Researcher: The target is a copper-binding protein from Burkholderiales: MNRFTRLLSSAAVAGTLFAIGSVQAHDTHEAPGASAPMEMSHGEVRTVDKDSARLTIKHGELKNLGMPAMTMVFRVKDPSMLGQVKPGDAIDFMAEKVDGALTVTMLQAAR

The starting nanobody, numbered sequentially along its chain, is: QVQLQESGGGLVQPGGSLRLSCAASGFTFYIIYMGWFRQAPGKEREFVAASISSDGSTNYADSVKGRFTISTDNAKNTVYLQMNSLNSGDTAVYYCAALVSRSPDYNPDDNRQYWGQGTQVTVSS

The two are predicted to dock like this:
Amino acid sequence: MNRFTRLLSSAAVAGTLFAIGSVQAHDTHEAPGASAPMEMSHGEVRTVDKDSARLTIKHGELKNLGMPAMTMVFRVKDPSMLGQVKPGDAIDFMAEKVDGALTVTMLQAAR
Amino acid sequence: QVQLQESGGGLVQPGGSLRLSCAASGFTFYIIYMGWFRQAPGKEREFVAASISSDGSTNYADSVKGRFTISTDNAKNTVYLQMNSLNSGDTAVYYCAALVSRSPDYNPDDNRQYWGQGTQVTVSS
Repeated sequence: MNRFTRLLSSAAVAGTLFAIGSVQAHDTHEAPGASAPMEMSHGEVRTVDKDSARLTIKHGELKNLGMPAMTMVFRVKDPSMLGQVKPGDAIDFMAEKVDGALTVTMLQAAR
Repeated sequence: QVQLQESGGGLVQPGGSLRLSCAASGFTFYIIYMGWFRQAPGKEREFVAASISSDGSTNYADSVKGRFTISTDNAKNTVYLQMNSLNSGDTAVYYCAALVSRSPDYNPDDNRQYWGQGTQVTVSS
């Protein structure tokens, strides 16, 4: 019964499955059983590229996307985010696919 | 478009071994990583192992370190998971995953993630 979630865009949506304990889910070629918790991921900023609006992060597992710990280049949803961080900063962030591209949609300094 | 095809699953006794394979095929693509995830009934999907092409590293979940080994055959765009000392906690559907790019750079606009259909591994006495 895997359903295709068209795009659980960052609409954050209804992805709030905490209440029921029943599976509802999505139906598609997306990651099977991919109803991951909507929690932020952790990483370290490696580079900030203001000219191309890109952020390189050495990150832990991205459970919402089913990605292992690695270092990746991301788009940012809001270019002002690039002014909030520098190489070496530890951050908590949300990454999502926006228009098919891995995109940081939220970030904040880690504690 | 890339397709991932897993093979090698099956029924095995505790202490036994299996070797999973996953081959990537399709139009021109560059592999950023290939790896394995698994999902047991009633549990969330969990990471198992990955081979990161960009830096040559391998990563393993703590629950499989020392028992599982990931390896690759780049000429065939294939990743393998050698699973030794299997126990009942390893029973799951194992999914191959890959992140690929249309070009050899790290441009996020060119990256796409793909999943296989899964292969069942059952460890029972």

Modeller: Every structure and binding outcome here comes from prediction, not measurement.

Researcher: What does D109E+Q113M do? In the binder's CDR3, Asp109 forms salt bridges with target Arg54 and Arg75, and Gln113 hydrogen-bonds to the target backbone at Leu65 and Gly66.

Modeller: It is predicted to impair binding, so the starting design remains the current lead. Glu109 keeps both bridges and reaches target Ala101, but Met113 only rests against Gly66, and the pose shifts. Losing the glutamine's hydrogen bonds may be the cost.

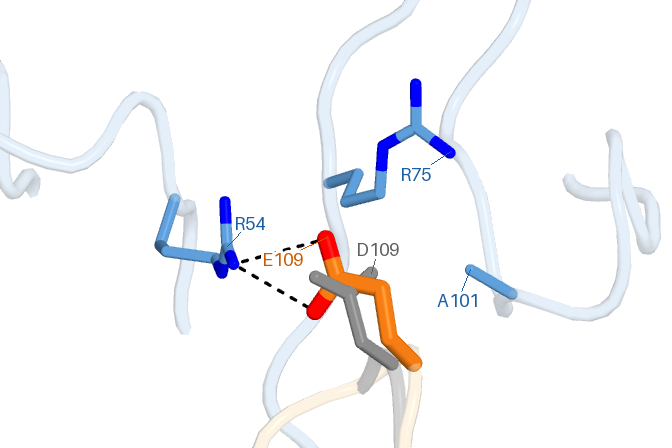
D109E beside target Arg54, Arg75 and Ala101, with the old side chain gray, the new one orange and target residues blue. In every panel, a dashed line is a polar contact in that particular model; the text goes by what most predictions agree on, which may be fewer bonds.

Researcher: And I52Y+D109E+Q113M? The added mutation replaces Ile52 in CDR2, which lies against target Met70.

Modeller: This too is predicted to impair binding. Tyr52 covers target Pro68 through Met70 and hydrogen-bonds to the Ala69 backbone. However, binder Asn59 loses its own bond there and Met113 makes little contact, which may outweigh the gains.

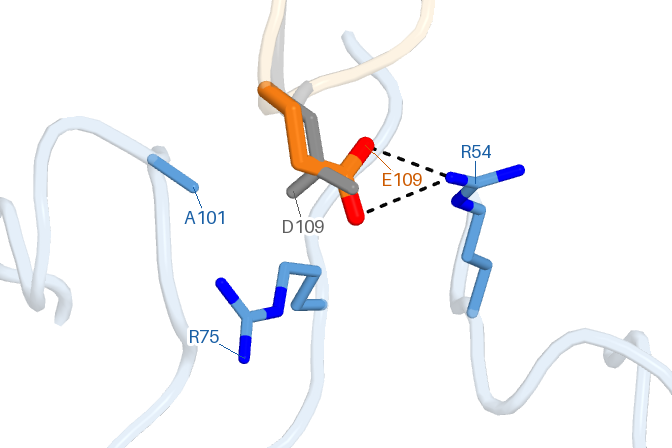
D109E with target Arg54, Arg75 and Ala101.

Researcher: What about I32R+Y33D+D109Y? In CDR1, Ile32 grazes target Met70 and Met72, while Tyr33 contacts Pro68 and Met70 and bonds to the Gly66 backbone. Asp109 pairs with the two target arginines.

Modeller: The variant is predicted to impair binding severely, and no reliable pose emerges. Removing an aromatic contact and both salt bridges together is a plausible cause.

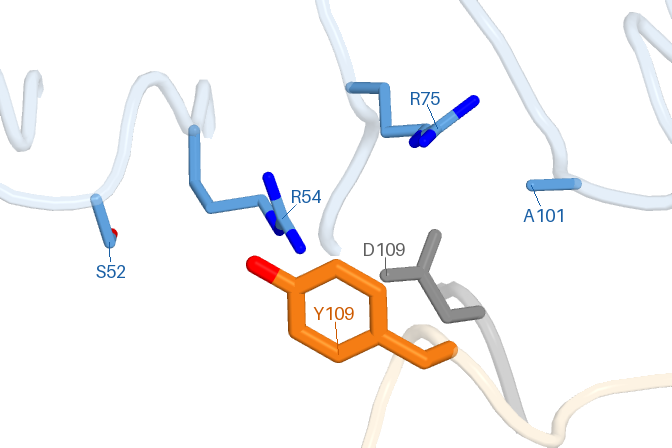
D109Y overlaid on the earlier pose, near target Arg54, Arg75 and Ala101.

Researcher: Y33Q+Y106M+P108I changes Tyr33 along with two CDR3 residues. Tyr106 touches target Val73, and Pro108 sits against Arg54, Val73, Phe74 and Arg75. How does it fare?

Modeller: It is predicted to impair binding greatly, leaving the binder's placement uncertain. Proline's rigid ring may shape the loop to fit those target strands, though its role isn't isolated here.

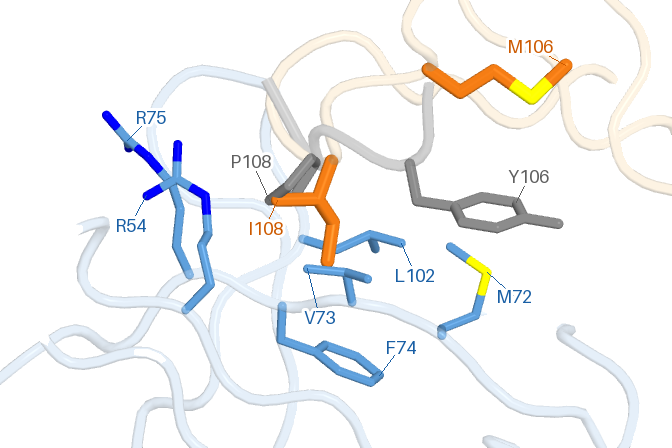
P108I and Y106M overlaid on the earlier pose, near target Arg54, Val73, Phe74 and Arg75.

Researcher: What does I52Y+Q113M give, changing the contacts with target Met70 and the Leu65 and Gly66 backbone while keeping Asp109?

Modeller: The pair is predicted to impair binding sharply. Tyr52 bonds to target Ala69, but the pose shifts and the hydrogen bonds from binder positions 59 and 113 disappear. The same pair fares less badly with D109E, suggesting that glutamate helps in this setting.

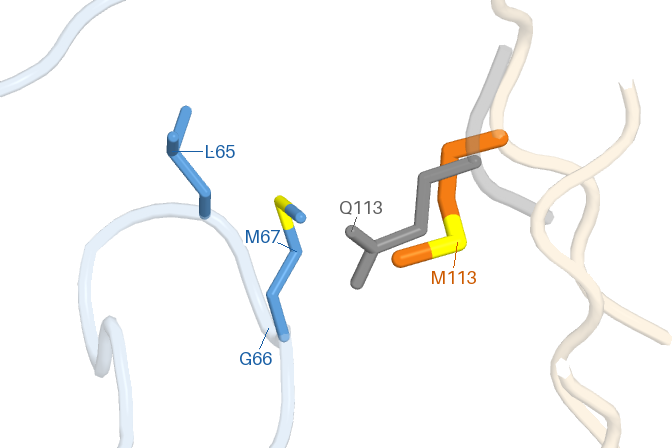
Q113M with target Leu65, Gly66 and Met67.

Researcher: How about I32T+Y33W+Q113P? Ile32 lies near the target methionines, and Tyr33 and Gln113 both bond to target Gly66.

Modeller: That is predicted to impair binding heavily, with no dependable pose. Proline cannot donate glutamine's hydrogen bonds, and tryptophan may be too bulky for the tyrosine's place.

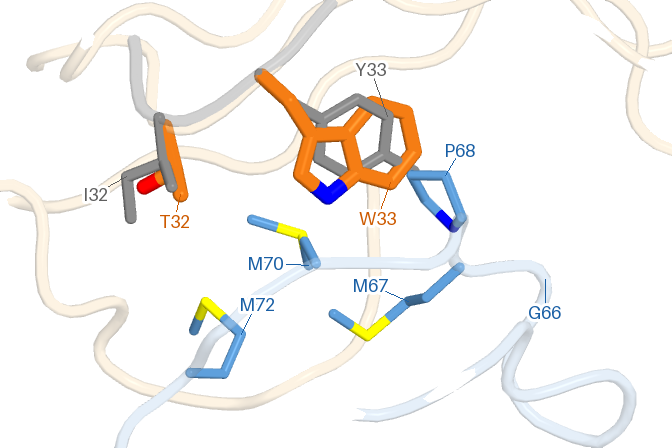
Y33W and I32T overlaid on the earlier pose, near target Gly66, Pro68, Met70 and Met72.

Researcher: In CDR2, Ala50 touches target Pro68 and Asn59 bonds to the Ala69 backbone. What if they change along with the strand-facing Pro108, in A50L+N59S+P108D?

Modeller: Binding is predicted to be greatly impaired. There is no trustworthy pose to inspect, but leucine might crowd Pro68, and aspartate might suit the proline's partly nonpolar site poorly.

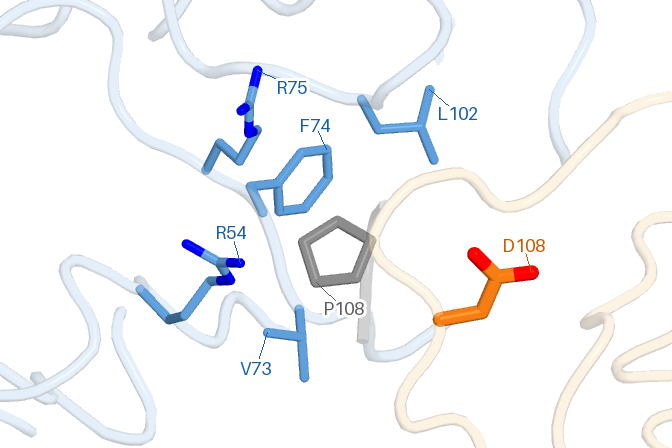
P108D overlaid on the earlier pose, near target Arg54, Val73, Phe74 and Arg75.

Researcher: And S57R+Y106F+R112T+Q113F? Binder Ser57 has no stable contact, Tyr106 touches target Val73, Arg112 bonds to the target backbone at Gly100, and Gln113 does so at Leu65 and Gly66.

Modeller: Together they are predicted to impair binding severely, and the pose is unresolved. Removing two side chains that hold the target backbone could be responsible.

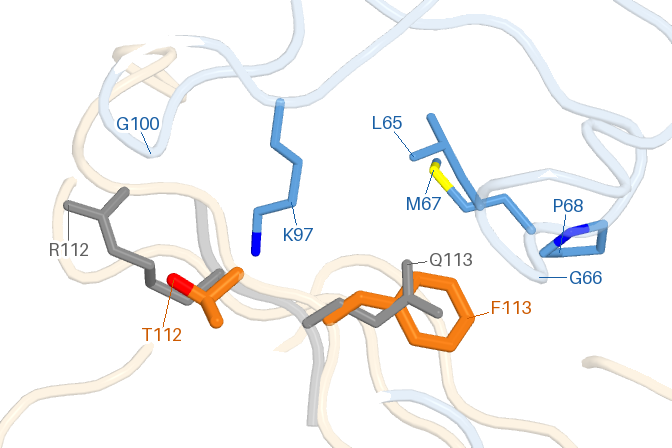
Q113F and R112T overlaid on the earlier pose, near target Leu65, Gly66, Lys97 and Gly100.

Researcher: N59D+N107Y replaces two asparagines, which hydrogen-bond to target Ala69 and Arg54 respectively. What follows?

Modeller: The variant is predicted to impair binding. The pose shifts, and each new residue only brushes the old partner. Binder Leu99 gains contact with target Met70, apparently too little to offset two lost hydrogen bonds.

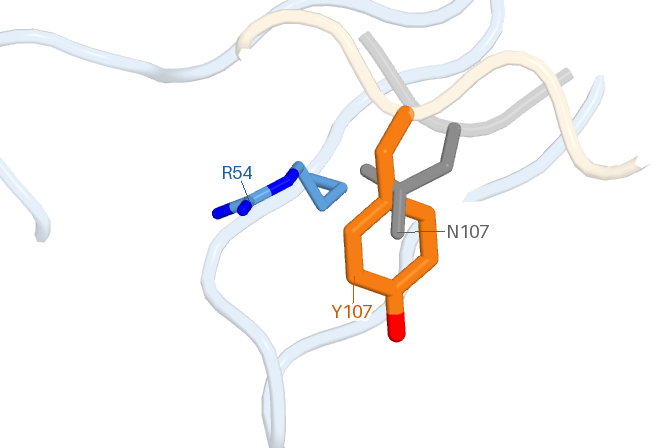
N107Y near target Arg54, with the old binder overlaid on the new pose.

Researcher: What of I32Y+I52V+N59E+L99I? Ile32 grazes target Met70 and Met72, Ile52 contacts Met70, Asn59 bonds to Ala69, and Leu99 in CDR3 meets Met72.

Modeller: It is predicted to impair binding greatly, with no credible pose. Packing around the methionines may depend on side-chain shape as well as hydrophobicity, but four simultaneous mutations obscure the cause.

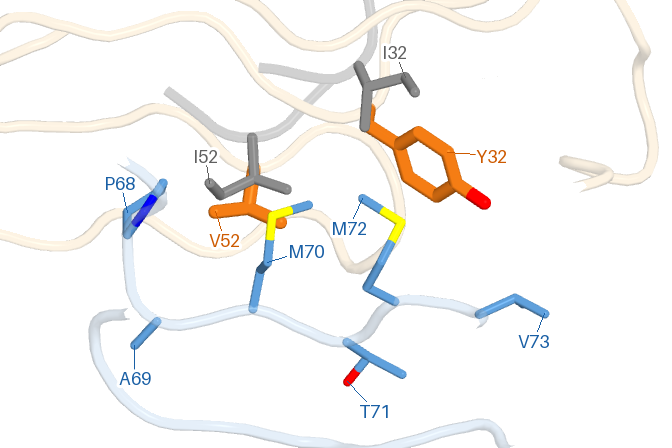
I32Y and I52V with target Pro68, Ala69, Met70 and Met72.

Researcher: How does N59I+P108Q do, replacing the asparagine at target Ala69 and the proline against the target strands?

Modeller: This pair is also predicted to impair binding severely, and cannot be placed reliably. Isoleucine has no side-chain hydrogen bond to offer, and glutamine probably loosens the loop.

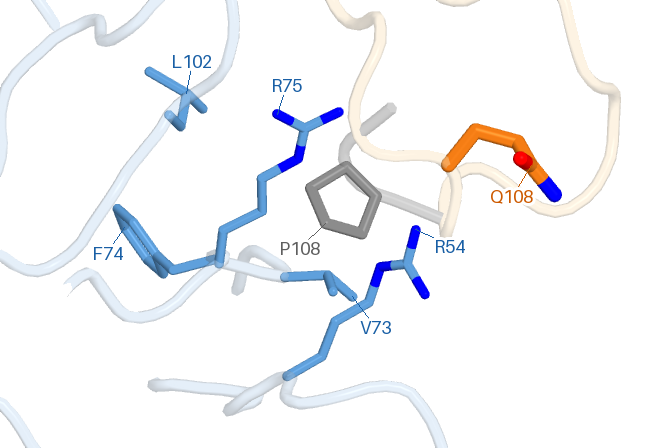
P108Q with target Arg54, Val73, Phe74 and Arg75.

Researcher: And L99E+P108V, changing that proline and the leucine on target Met72?

Modeller: Again binding is predicted to be greatly impaired, without a clear pose. A charge beside methionine is probably costly, and valine, though nonpolar, lacks proline's backbone constraint.

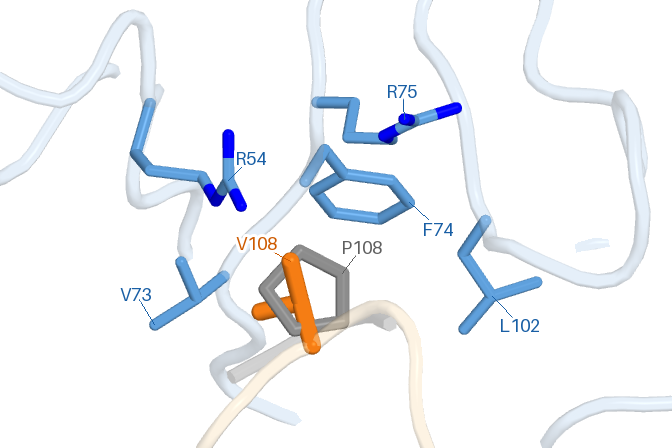
P108V overlaid on the earlier pose, near target Arg54, Val73, Phe74 and Arg75.

Researcher: What about I32L+Y106F+N107D? Ile32 grazes target Met70 and Met72, Tyr106 contacts Val73, and Asn107 hydrogen-bonds to Arg54.

Modeller: This is predicted to improve binding, and it becomes the current lead. In a shifted pose, Asp107 forms a salt bridge with target Arg54 and Leu32 settles against Met72, while Phe106 only skims Val73. The added charge pair is a likely contributor, although the mutations aren't separated.

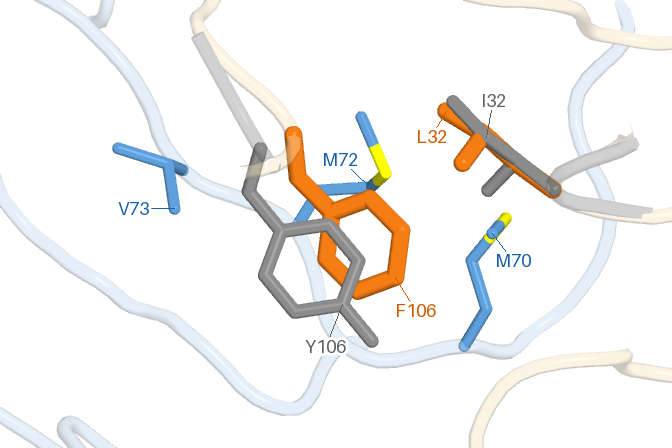
I32L and Y106F near target Met70, Met72 and Val73, with the old binder overlaid on the new pose.

Researcher: From that lead, what does L32I+I52Y do? Leu32 rests on target Met72, and Ile52 on Met70.

Modeller: It is predicted to improve binding and takes over as the current lead. The pose shifts, Tyr52 bonds to the target's Ala69 backbone, and binder Phe37 regains contact with target Met67. Yet the restored Ile32 makes little contact, and binder Tyr33 and Asn59 lose hydrogen bonds, so the contacts don't readily explain the gain.

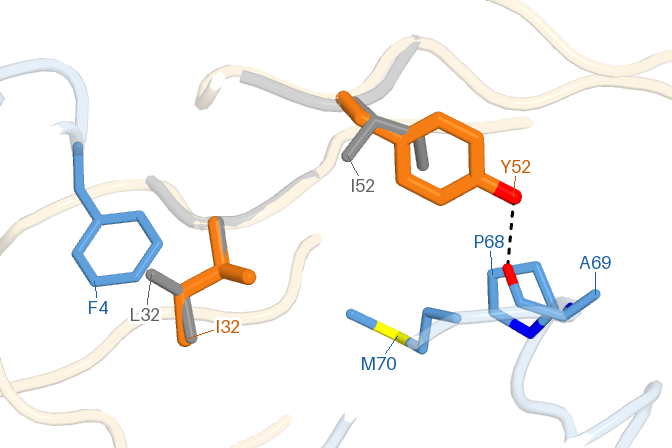
I52Y and L32I near target Pro68, Ala69 and Met70, with the old binder overlaid on the new pose.

Researcher: And S54R+D109E+N111I+Q113M? Binder Ser54 has no stable contact, and Asn111 grazes target Met72 and Leu102. Asp109 still bridges the target arginines, and Gln113 bonds to Leu65 and Gly66.

Modeller: The set is predicted to improve binding, so all four mutations enter the current lead. The pose is different. Ile111 lies against target Met72 and Leu102, and its backbone bonds to Lys97. Glu109 keeps both bridges and contacts Ala101, Met113 rests on Gly66, and the binder's new Arg54 finds no steady partner. D109E+Q113M is unfavorable in the starting design, so context seems to matter, perhaps through Ile111's nonpolar packing.

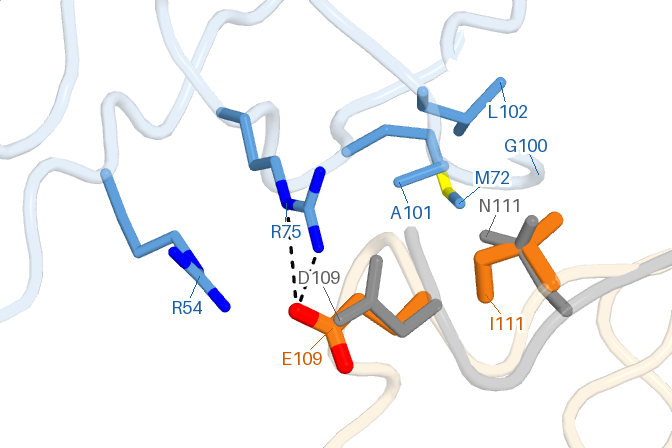
D109E and N111I near target Arg54, Met72, Arg75 and Leu102, with the old binder overlaid on the new pose.

Researcher: How does Y52I+S103T+E109D+M113Q compare? Tyr52 now covers target Pro68 and Met70 and bonds to Ala69, Ser103 has no stable contact, Glu109 meets the arginines and Ala101, and Met113 touches Gly66.

Modeller: It is predicted to impair binding, and the current lead stands. Binder Gln113 and Asn59 recover bonds to the target backbone, but Ile52 touches only Met70, Asp109 keeps only its bridges, and Leu99 loses target Met67 and Met70. Reduced packing probably outweighs the recovered bonds.

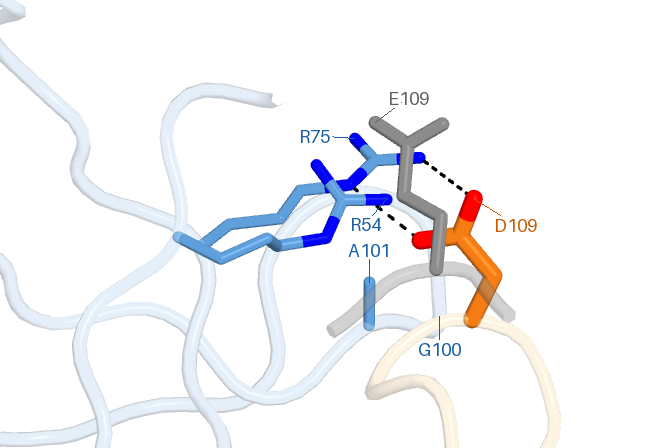
E109D with target Arg54, Arg75, Gly100 and Ala101.

Researcher: What about N59S+F106E+P108Y+E109Y? Asn59 skims target Pro68 and Ala69, and Phe106 skims Val73. Pro108 sits on the strands, bonding backbone to backbone with target Leu102, and Glu109 holds both arginines.

Modeller: This is predicted to impair binding severely. In a different pose, Ser59 bonds to target Thr71, but Glu106 and Tyr108 merely brush Lys97 and Tyr109 has no lasting contact. CDR3 appears to lose its anchor at the arginines.

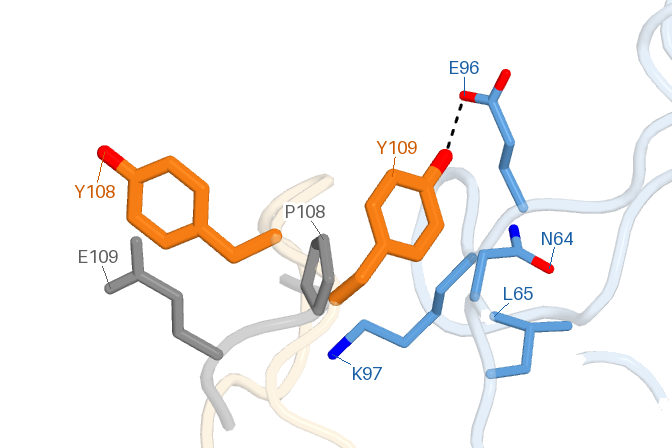
P108Y and E109Y with target Asn64, Leu65, Glu96 and Lys97, the old binder overlaid on the new pose.

Researcher: And L99V+M113L? In the current lead, Leu99 contacts target Met67, Met70 and Met72, and Met113 lies on Gly66.

Modeller: Though conservative, the pair is predicted to impair binding greatly. Val99 has no stable contact and Leu113 hardly reaches the target. The pose shifts, costing Tyr33 its bond to Gly66 and Glu109 its bridge to target Arg54. Valine is probably too short to reach the methionines, though M113L may contribute.

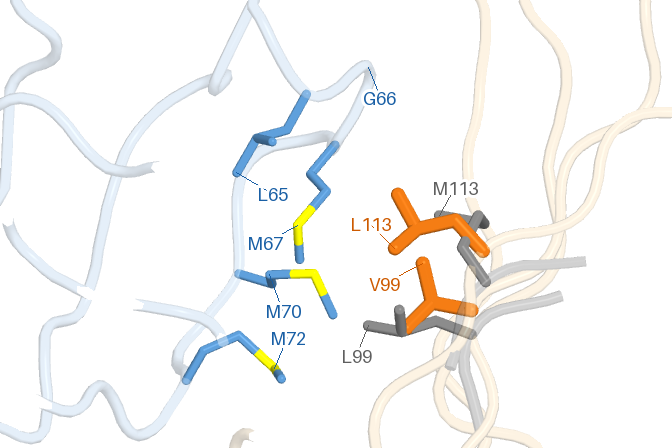
L99V and M113L with target Gly66, Met67, Met70 and Met72.

Researcher: What does I32L+A50L+Y52T do? Ile32 now contacts target Met72, Ala50 touches Pro68, and Tyr52 spans Pro68 through Met70.

Modeller: It is predicted to impair binding heavily, with no reliable pose. Leu32 appears in an earlier lead, so crowding at position 50 or loss of the tyrosine seems the likelier cause.

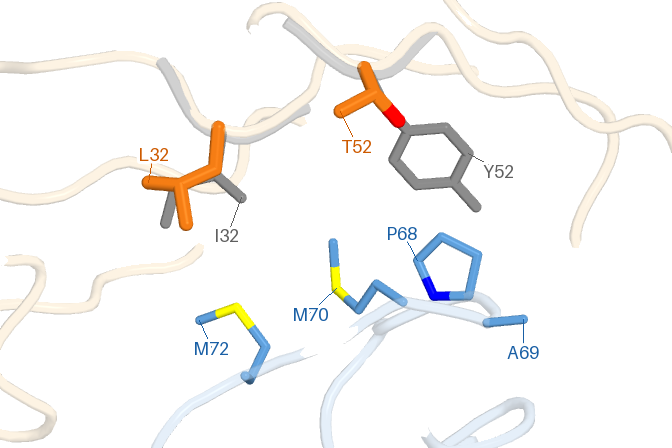
Y52T and I32L overlaid on the earlier pose, near target Pro68, Ala69, Met70 and Met72.

Researcher: Which design comes out best overall?

Modeller: The current lead, carrying I52Y+S54R+Y106F+N107D+D109E+N111I+Q113M. It is predicted to improve binding greatly over the start, and its interface is modelled with confidence: QVQLQESGGGLVQPGGSLRLSCAASGFTFYIIYMGWFRQAPGKEREFVAASYSRDGSTNYADSVKGRFTISTDNAKNTVYLQMNSLNSGDTAVYYCAALVSRSPDFDPEDIRMYWGQGTQVTVSS

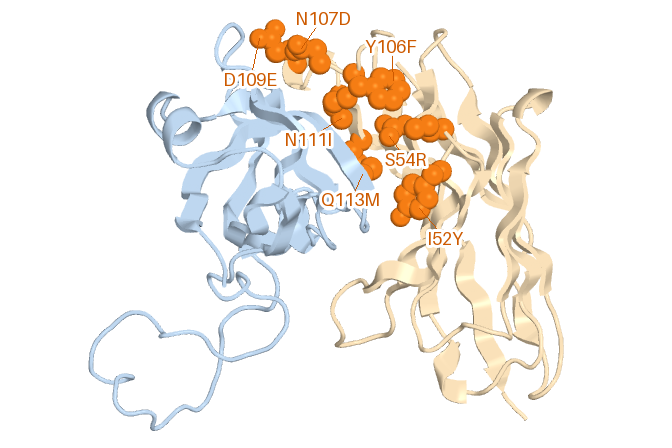
The whole final complex, with the target pale blue, the binder pale orange and side chains that differ from the start as orange spheres.

Researcher: So what does this target want from a binder?

Modeller: The predictions favor acidic CDR3 residues facing target Arg54 and Arg75, with Asp107 and Glu109 flanking Pro108, which fits against the strands. They also favor nonpolar side chains with enough reach: Leu99 across target Met67, Met70 and Met72, Ile111 on Met72 and Leu102, and Ile32 on Met72. Along the target's Gly66 to Met70 stretch, binder Tyr33 and Tyr52 combine ring packing with hydrogen bonds to the backbone, supported by a small Ala50 and framework Phe37 and Phe47.

They disfavor variants that replace Pro108, Tyr33 or Leu99, put leucine at position 50, or remove the acid at 109, although each of those mutations comes with others. Tyr52, Glu109 and Met113 are unfavorable together in the starting nanobody yet all belong to the best design, so their predicted value depends on the residues around them.